Side-chain variants of a minibinder against a DUF1255 family protein

The binder covers a surface built mainly from the β-strands of its target, a DUF1255 family protein from Bacteroidota. The two helices of the 63-residue minibinder lie across a largely nonpolar face, a short strand runs beside the target's N-terminal strand, and the binder's own N-terminus reaches a cluster of aromatic side chains. Every structure and binding effect described here is a computational prediction rather than a measurement.

Target sequence: MFKLRRYHGDRVQSLTYEQNGEAASVGIMSPGEYEFGAMEKETTTVCSGEIAVKVGNETEWKTYKKGETFVVPSHTNFKMKVTGMSTYFCKYGE

Starting binder sequence: PPGNRNGGQEDEESKKDSAEIMKLVTRLKEILAVGIDKVPKETESILTRLQQYMYKNSALLSQ

A model of the two together, with the target as the first chain:
Amino acid sequence: MFKLRRYHGDRVQSLTYEQNGEAASVGIMSPGEYEFGAMEKETTTVCSGEIAVKVGNETEWKTYKKGETFVVPSHTNFKMKVTGMSTYFCKYGE
Amino acid sequence: PPGNRNGGQEDEESKKDSAEIMKLVTRLKEILAVGIDKVPKETESILTRLQQYMYKNSALLSQ
């Protein structure tokens, strides 16, 4: 049901699931700067801490705080930067 | 959020852990729907427990 995923060693970890047609993950990020590619659209809500994000070819970091949501379009690379441990909830797909 | 739900290195998980994790995630989703600041102590407790499950076999977050 849940699969634990680790990225960059254990600096980014997520628990990923699919249930009732819903695909989502909850994750934790240690301080650092990371780059990922979205295959599907990702809709992410910050649960604790703060996450700075650059989507695609954007040149400016946008910072999202607890309770705030950001979207990465499908087939789009993005960067994330955190200065303190942060957690998130991410939904995949439309 | 990693940009690929099938990416990264996978670890094996127990079925019992999956049931407990689903309860925590379900409650977190309810909290997100009503406002994460409405129940700050419960939110912190849920996130701490999820972090502990993610870091079993790792001491990355010792608190």

Following Arg5Asn, predicted affinity for the target is maintained relative to the starting design. In the binder's N-terminal loop, arginine forms a salt bridge with target Glu40, touches target Ala23 and makes a backbone hydrogen bond to target Arg5. Asparagine keeps no lasting contact, which suggests that these interactions contribute little. The starting design is retained.

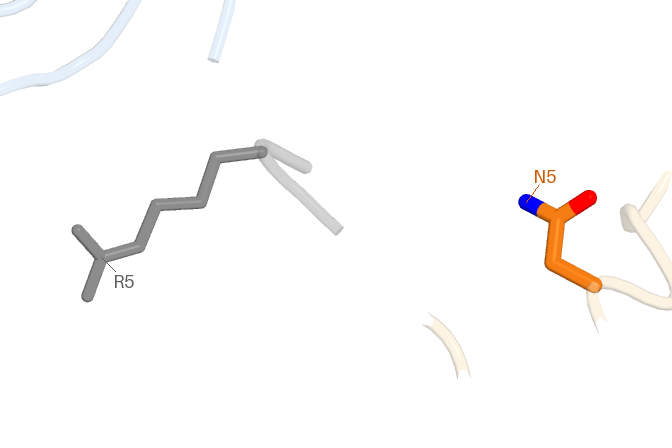
Arg5Asn, with the old binder laid onto the new pose, the old side chain gray and the new one orange; target residues, blue in close-ups, are too distant to be drawn here. Dashes in these pictures mark polar contacts in a single prediction; the text follows the consensus of the predictions, so the two can differ.

The Asp11Ile variant is expected to bind more strongly than the starting design. Aspartate, in the binder's strand, rests against target Leu4 and forms a salt bridge with target Arg6. Isoleucine gives up the charge pair but contacts both residues and adds a main-chain hydrogen bond with Leu4. Its β-branched side chain favors an extended backbone, which may help the two strands pair. The second helix also gains contacts with target Gln13, Leu15 and Ser30. This becomes the best design so far.

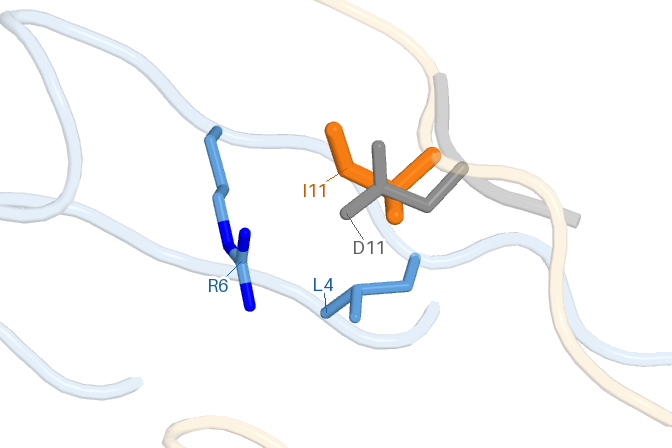
Asp11Ile beside target Leu4 and Arg6.

If Ala59Ile is added, predicted binding is poorer than for the best design so far. Alanine, late in the second helix, makes a backbone hydrogen bond to target Asp10, whereas isoleucine has no stable partner. Binder Met54 and Tyr55 also lose hydrogen bonds to the target, so the branched side chain may unsettle this end of the helix. The swap is dropped.

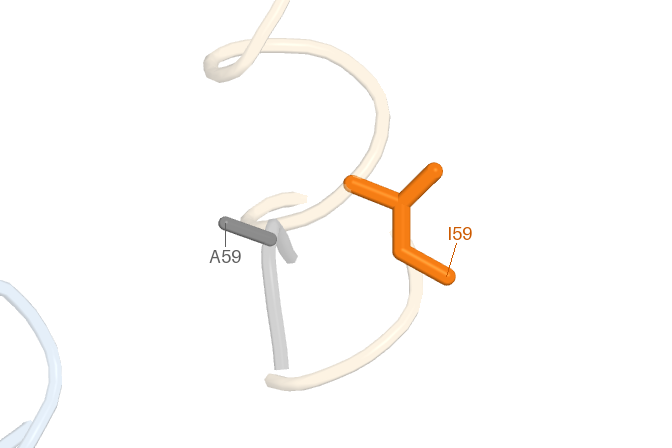
Ala59Ile, with the old binder laid onto the new pose and no target residue near enough to draw.

The modelled effect of Gln51Phe is a looser hold on the target than that of the best design so far. Both side chains reach from the second helix to target Ile28 and Thr87, but with phenylalanine, binder Met54 and Tyr55 lose their hydrogen bonds to target Gln13 and Ser30. The rigid ring may shift the helix without finding new partners of its own. Gln51 stays.

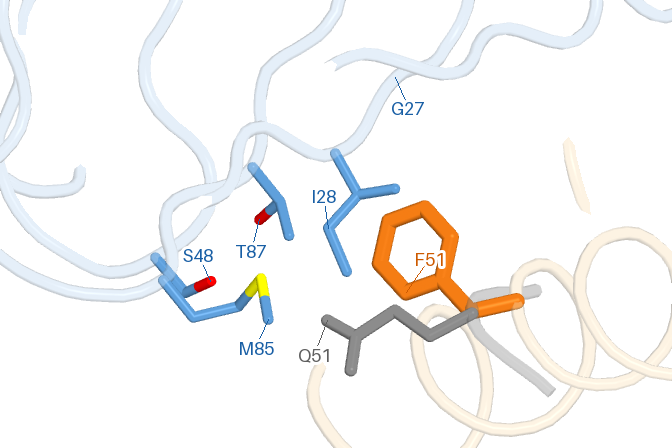
Gln51Phe among target Gly27, Ile28, Ser48, Met85 and Thr87.

Lys15Leu is predicted to leave the binder neither more nor less potent at binding. Lysine, in the first helix, has no persistent contact, while leucine meets target Leu4 and forms a main-chain hydrogen bond with target Phe2. The binder's N-terminal loop meanwhile loses contacts with target Tyr7, Glu40 and Tyr92, possibly offsetting the gain. The swap is not carried forward.

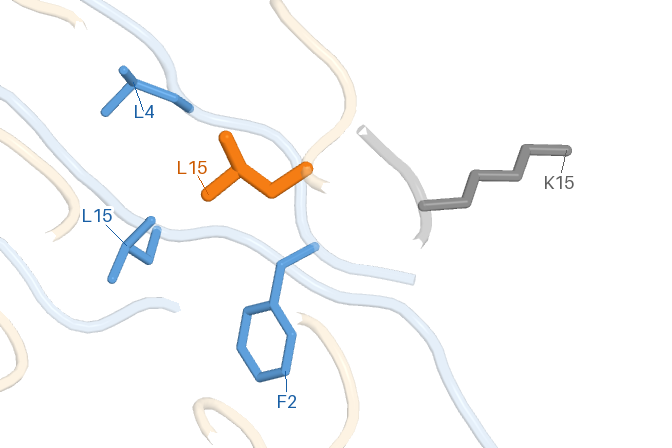
Lys15Leu with target Phe2, Leu4 and Leu15, the old binder laid onto the new pose.

For Ser18Ala, the computed binding outlook is neutral. Serine, in the first helix, only grazes target Met1 and Phe2, and alanine only grazes Phe2. A few contacts disappear elsewhere, but either small residue appears to fit. Ser18 is kept.

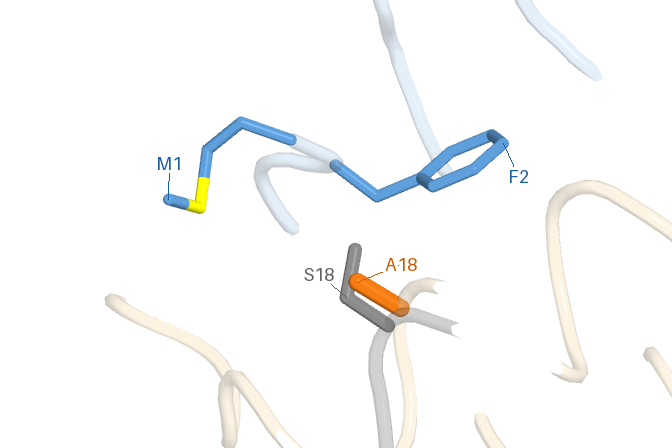
Ser18Ala near target Met1 and Phe2.

Following Ile21Tyr, predicted affinity decreases sharply against the best design so far. Isoleucine in the first helix lies against target Phe2, and the tyrosine variant cannot be placed reliably on the target. A larger ring with a polar tip may not fit this nonpolar contact, although there is no dependable structure to confirm it. The swap is discarded.

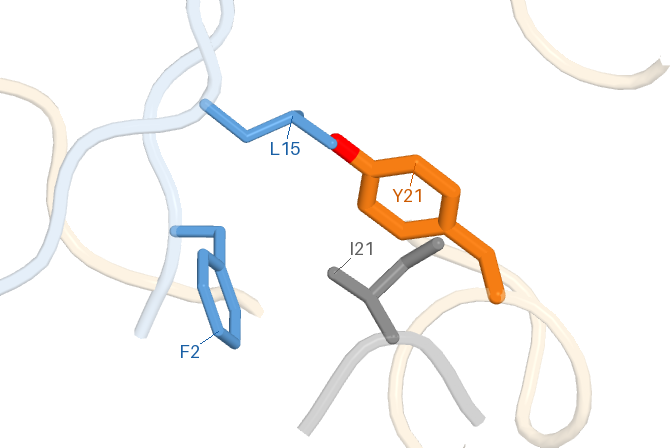
Ile21Tyr laid onto the earlier design's pose, with target Phe2 and Leu15.

The Pro1His variant is expected to bind on par with the best design so far. Proline sits among target Thr44, Phe70, Met80, Tyr88 and Cys90. Histidine occupies much the same pocket and adds hydrogen bonds to target Glu42, Thr44 and Tyr88. These may only repay the cost of removing a polar ring from water. Pro1 remains.

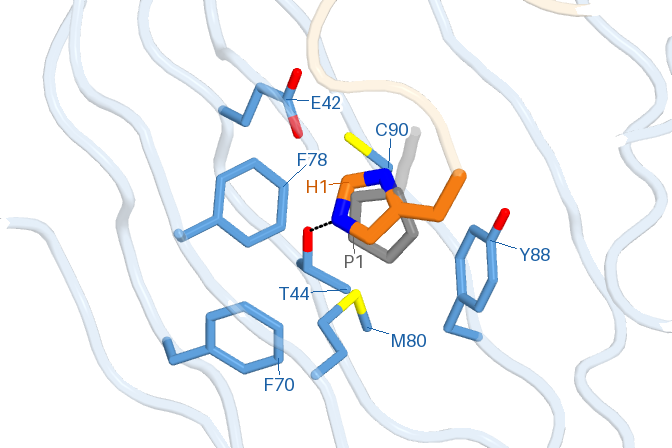
Pro1His among target Glu42, Thr44, Phe70, Phe78, Met80, Tyr88 and Cys90.

If Val25Tyr is made, binding is predicted to be far poorer. Valine, one helical turn from binder Ile21, fits against target Phe2 and Tyr17. No trustworthy bound arrangement emerges with tyrosine, plausibly because those two rings leave room only for a compact side chain. Val25 is retained.

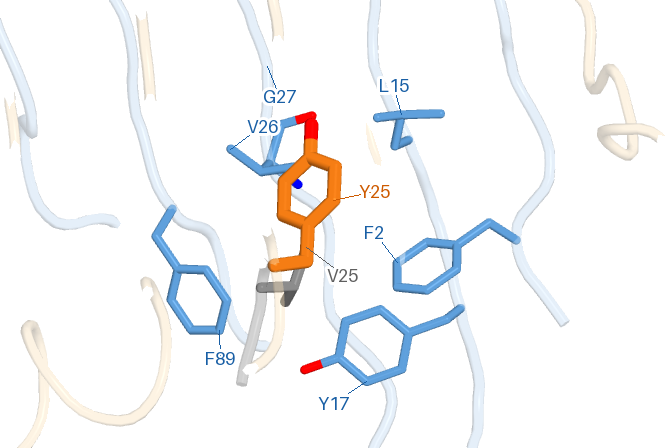
Val25Tyr laid onto the earlier design's pose, with target Phe2, Leu15, Tyr17, Val26, Gly27 and Phe89.

With Leu28Phe, the binder's modelled hold on the target is much looser. Leucine continues the nonpolar stripe of the first helix and contacts target Cys47, while the variant's position on the target is uncertain. Both residues are hydrophobic, so size or shape is the likelier cause. The best design so far still carries only Asp11Ile.

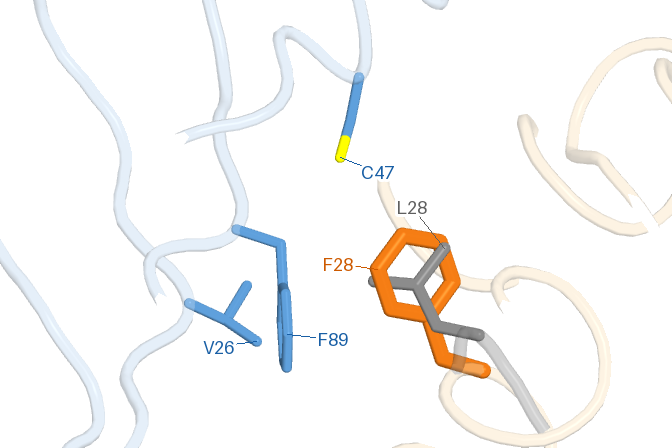
Leu28Phe with target Val26, Cys47 and Phe89.

Asn57Tyr is predicted to render the binder more potent at binding the target. Asparagine, in the second helix, scarcely reaches target Arg6. Tyrosine instead lies against target Leu4, which binder Ile11 also contacts, and probably covers that nonpolar side chain more fully. Binder Gln9 and Ser58 gain hydrogen bonds to target Arg6, although Gln9 loses its main-chain pairing there. Asp11Ile+Asn57Tyr becomes the best design so far.

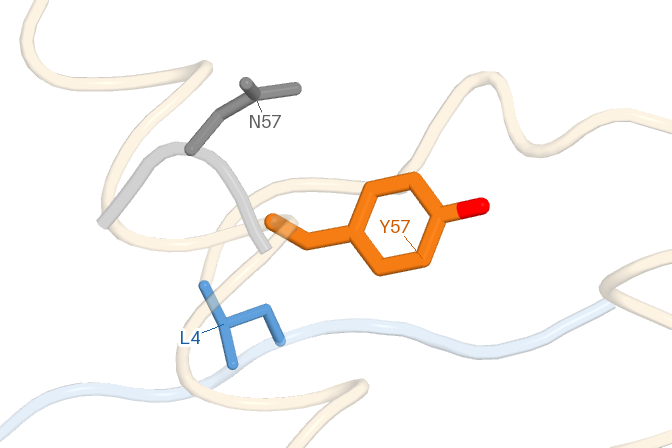
Asn57Tyr beside target Leu4, with the old binder laid onto the new pose.

For Leu28Phe on this new background, the computed binding outlook is strongly negative. The ring contacts target Phe89 as well as Cys47, but binder Met22 loses target Tyr17 and binder Leu32 loses Cys47. The extra bulk may lever the first helix out of position, which would also fit the earlier result for this swap. Leu28 stays.

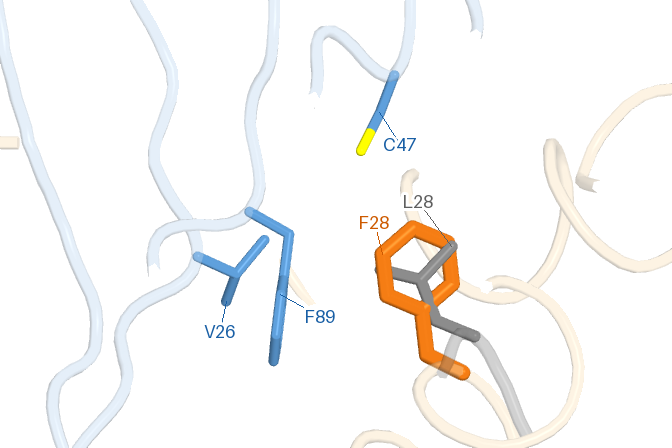
Leu28Phe in the Tyr57 background, with target Val26, Cys47 and Phe89.

Following Pro1Phe, predicted affinity is maintained at the level of the best design so far. Phenylalanine keeps proline's contacts with target Phe78, Met80 and Tyr88, exchanges Cys90 for Met29 and Phe36, and makes backbone hydrogen bonds to target Glu42 and Tyr92. The pocket seems to accept proline, histidine and phenylalanine without a clear preference. The swap is not kept.

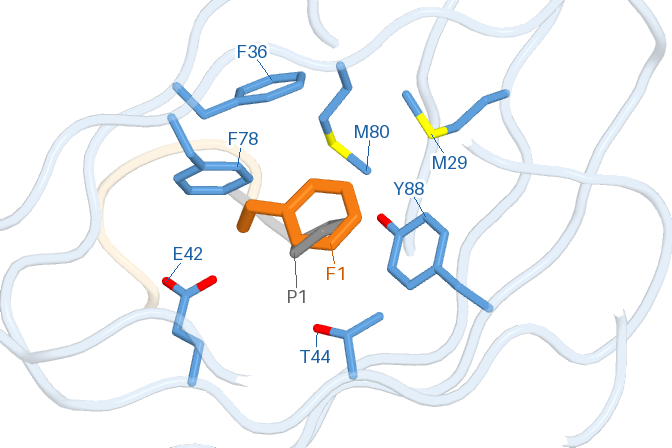
Pro1Phe among target Met29, Phe36, Glu42, Thr44, Phe78, Met80 and Tyr88.

The Tyr53His variant is expected to bind more weakly than the best design so far. Either side chain at this second-helix position merely brushes target Leu15, and the contacts do not explain the loss. Tyr53 is retained.

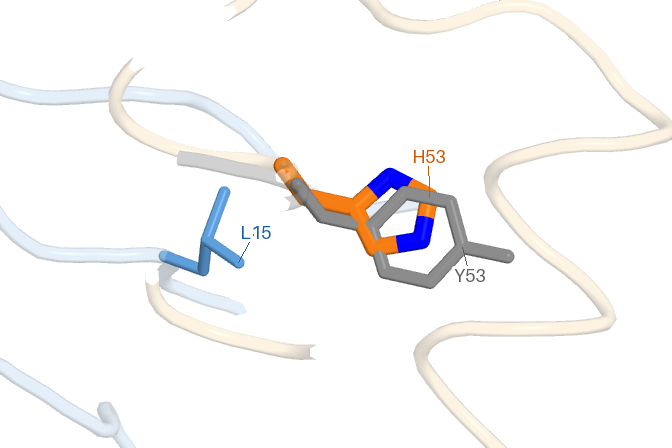
Tyr53His near target Leu15.

If Glu13Val is made, binding is predicted to be better. Glutamate, in the loop after the binder's strand, hydrogen-bonds to the backbone of target Phe2. Valine pairs with Phe2 through its own main chain and nestles against target Phe2 and Lys3, while binder Gln9 regains its main-chain bond with target Arg6. As at position 11, a β-branched residue may steady the pairing of the two chains. Asp11Ile+Glu13Val+Asn57Tyr becomes the best design so far.

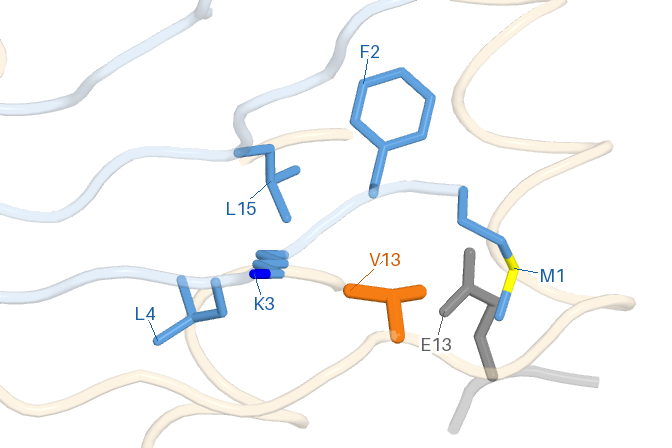
Glu13Val with target Met1, Phe2, Lys3, Leu4 and Leu15.

With Gln9Glu, the modelled hold on the target is neither tighter nor looser. Both residues pair with the main chain of target Arg6 and lie against it, and glutamate replaces a hydrogen bond to that arginine with a salt bridge. The shared backbone pairing may matter more than the charge. Gln9 is kept.

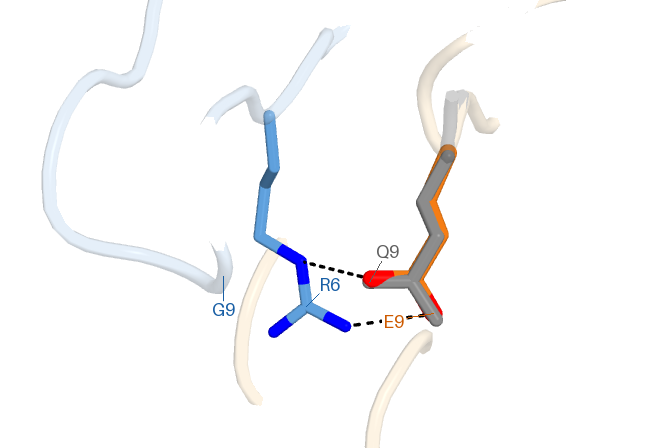
Gln9Glu with target Arg6 and Gly9.

The best design overall is Asp11Ile+Glu13Val+Asn57Tyr. It is predicted to bind far better than the starting design, and its interface is modelled with confidence.

Final binder sequence: PPGNRNGGQEIEVSKKDSAEIMKLVTRLKEILAVGIDKVPKETESILTRLQQYMYKYSALLSQ

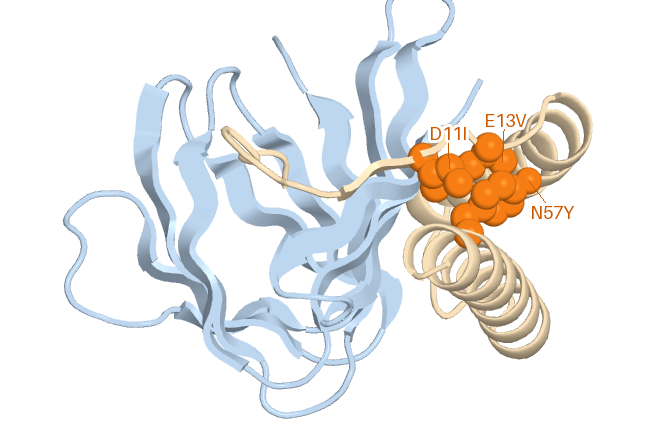
The whole final complex, with the target pale blue, the binder pale orange and the side chains of Ile11, Val13 and Tyr57 as orange spheres.

The predictions favor a binder that pairs its backbone with the target's N-terminal segment, through binder positions 9, 11 and 13 opposite target Arg6, Leu4 and Phe2. Nonpolar β-branched residues suit positions 11 and 13 better than the acidic ones they replace, and tyrosine at 57 adds cover for target Leu4. On the first helix, aliphatic Ile21, Val25 and Leu28 fit against target Phe2, Tyr17 and Cys47. Binder Met22, Leu32, Leu47, Leu50 and Met54 extend this nonpolar face, although no swap tests them.

The main thing to avoid is aromatic bulk at binder positions 21, 25 and 28, where the predicted losses are largest. On the second helix, the predictions also prefer glutamine to phenylalanine at 51, tyrosine to histidine at 53 and alanine to isoleucine at 59. Positions 1, 5, 9, 15 and 18 tolerate the swaps tried, and an added hydrogen bond or salt bridge does not by itself ensure stronger predicted binding.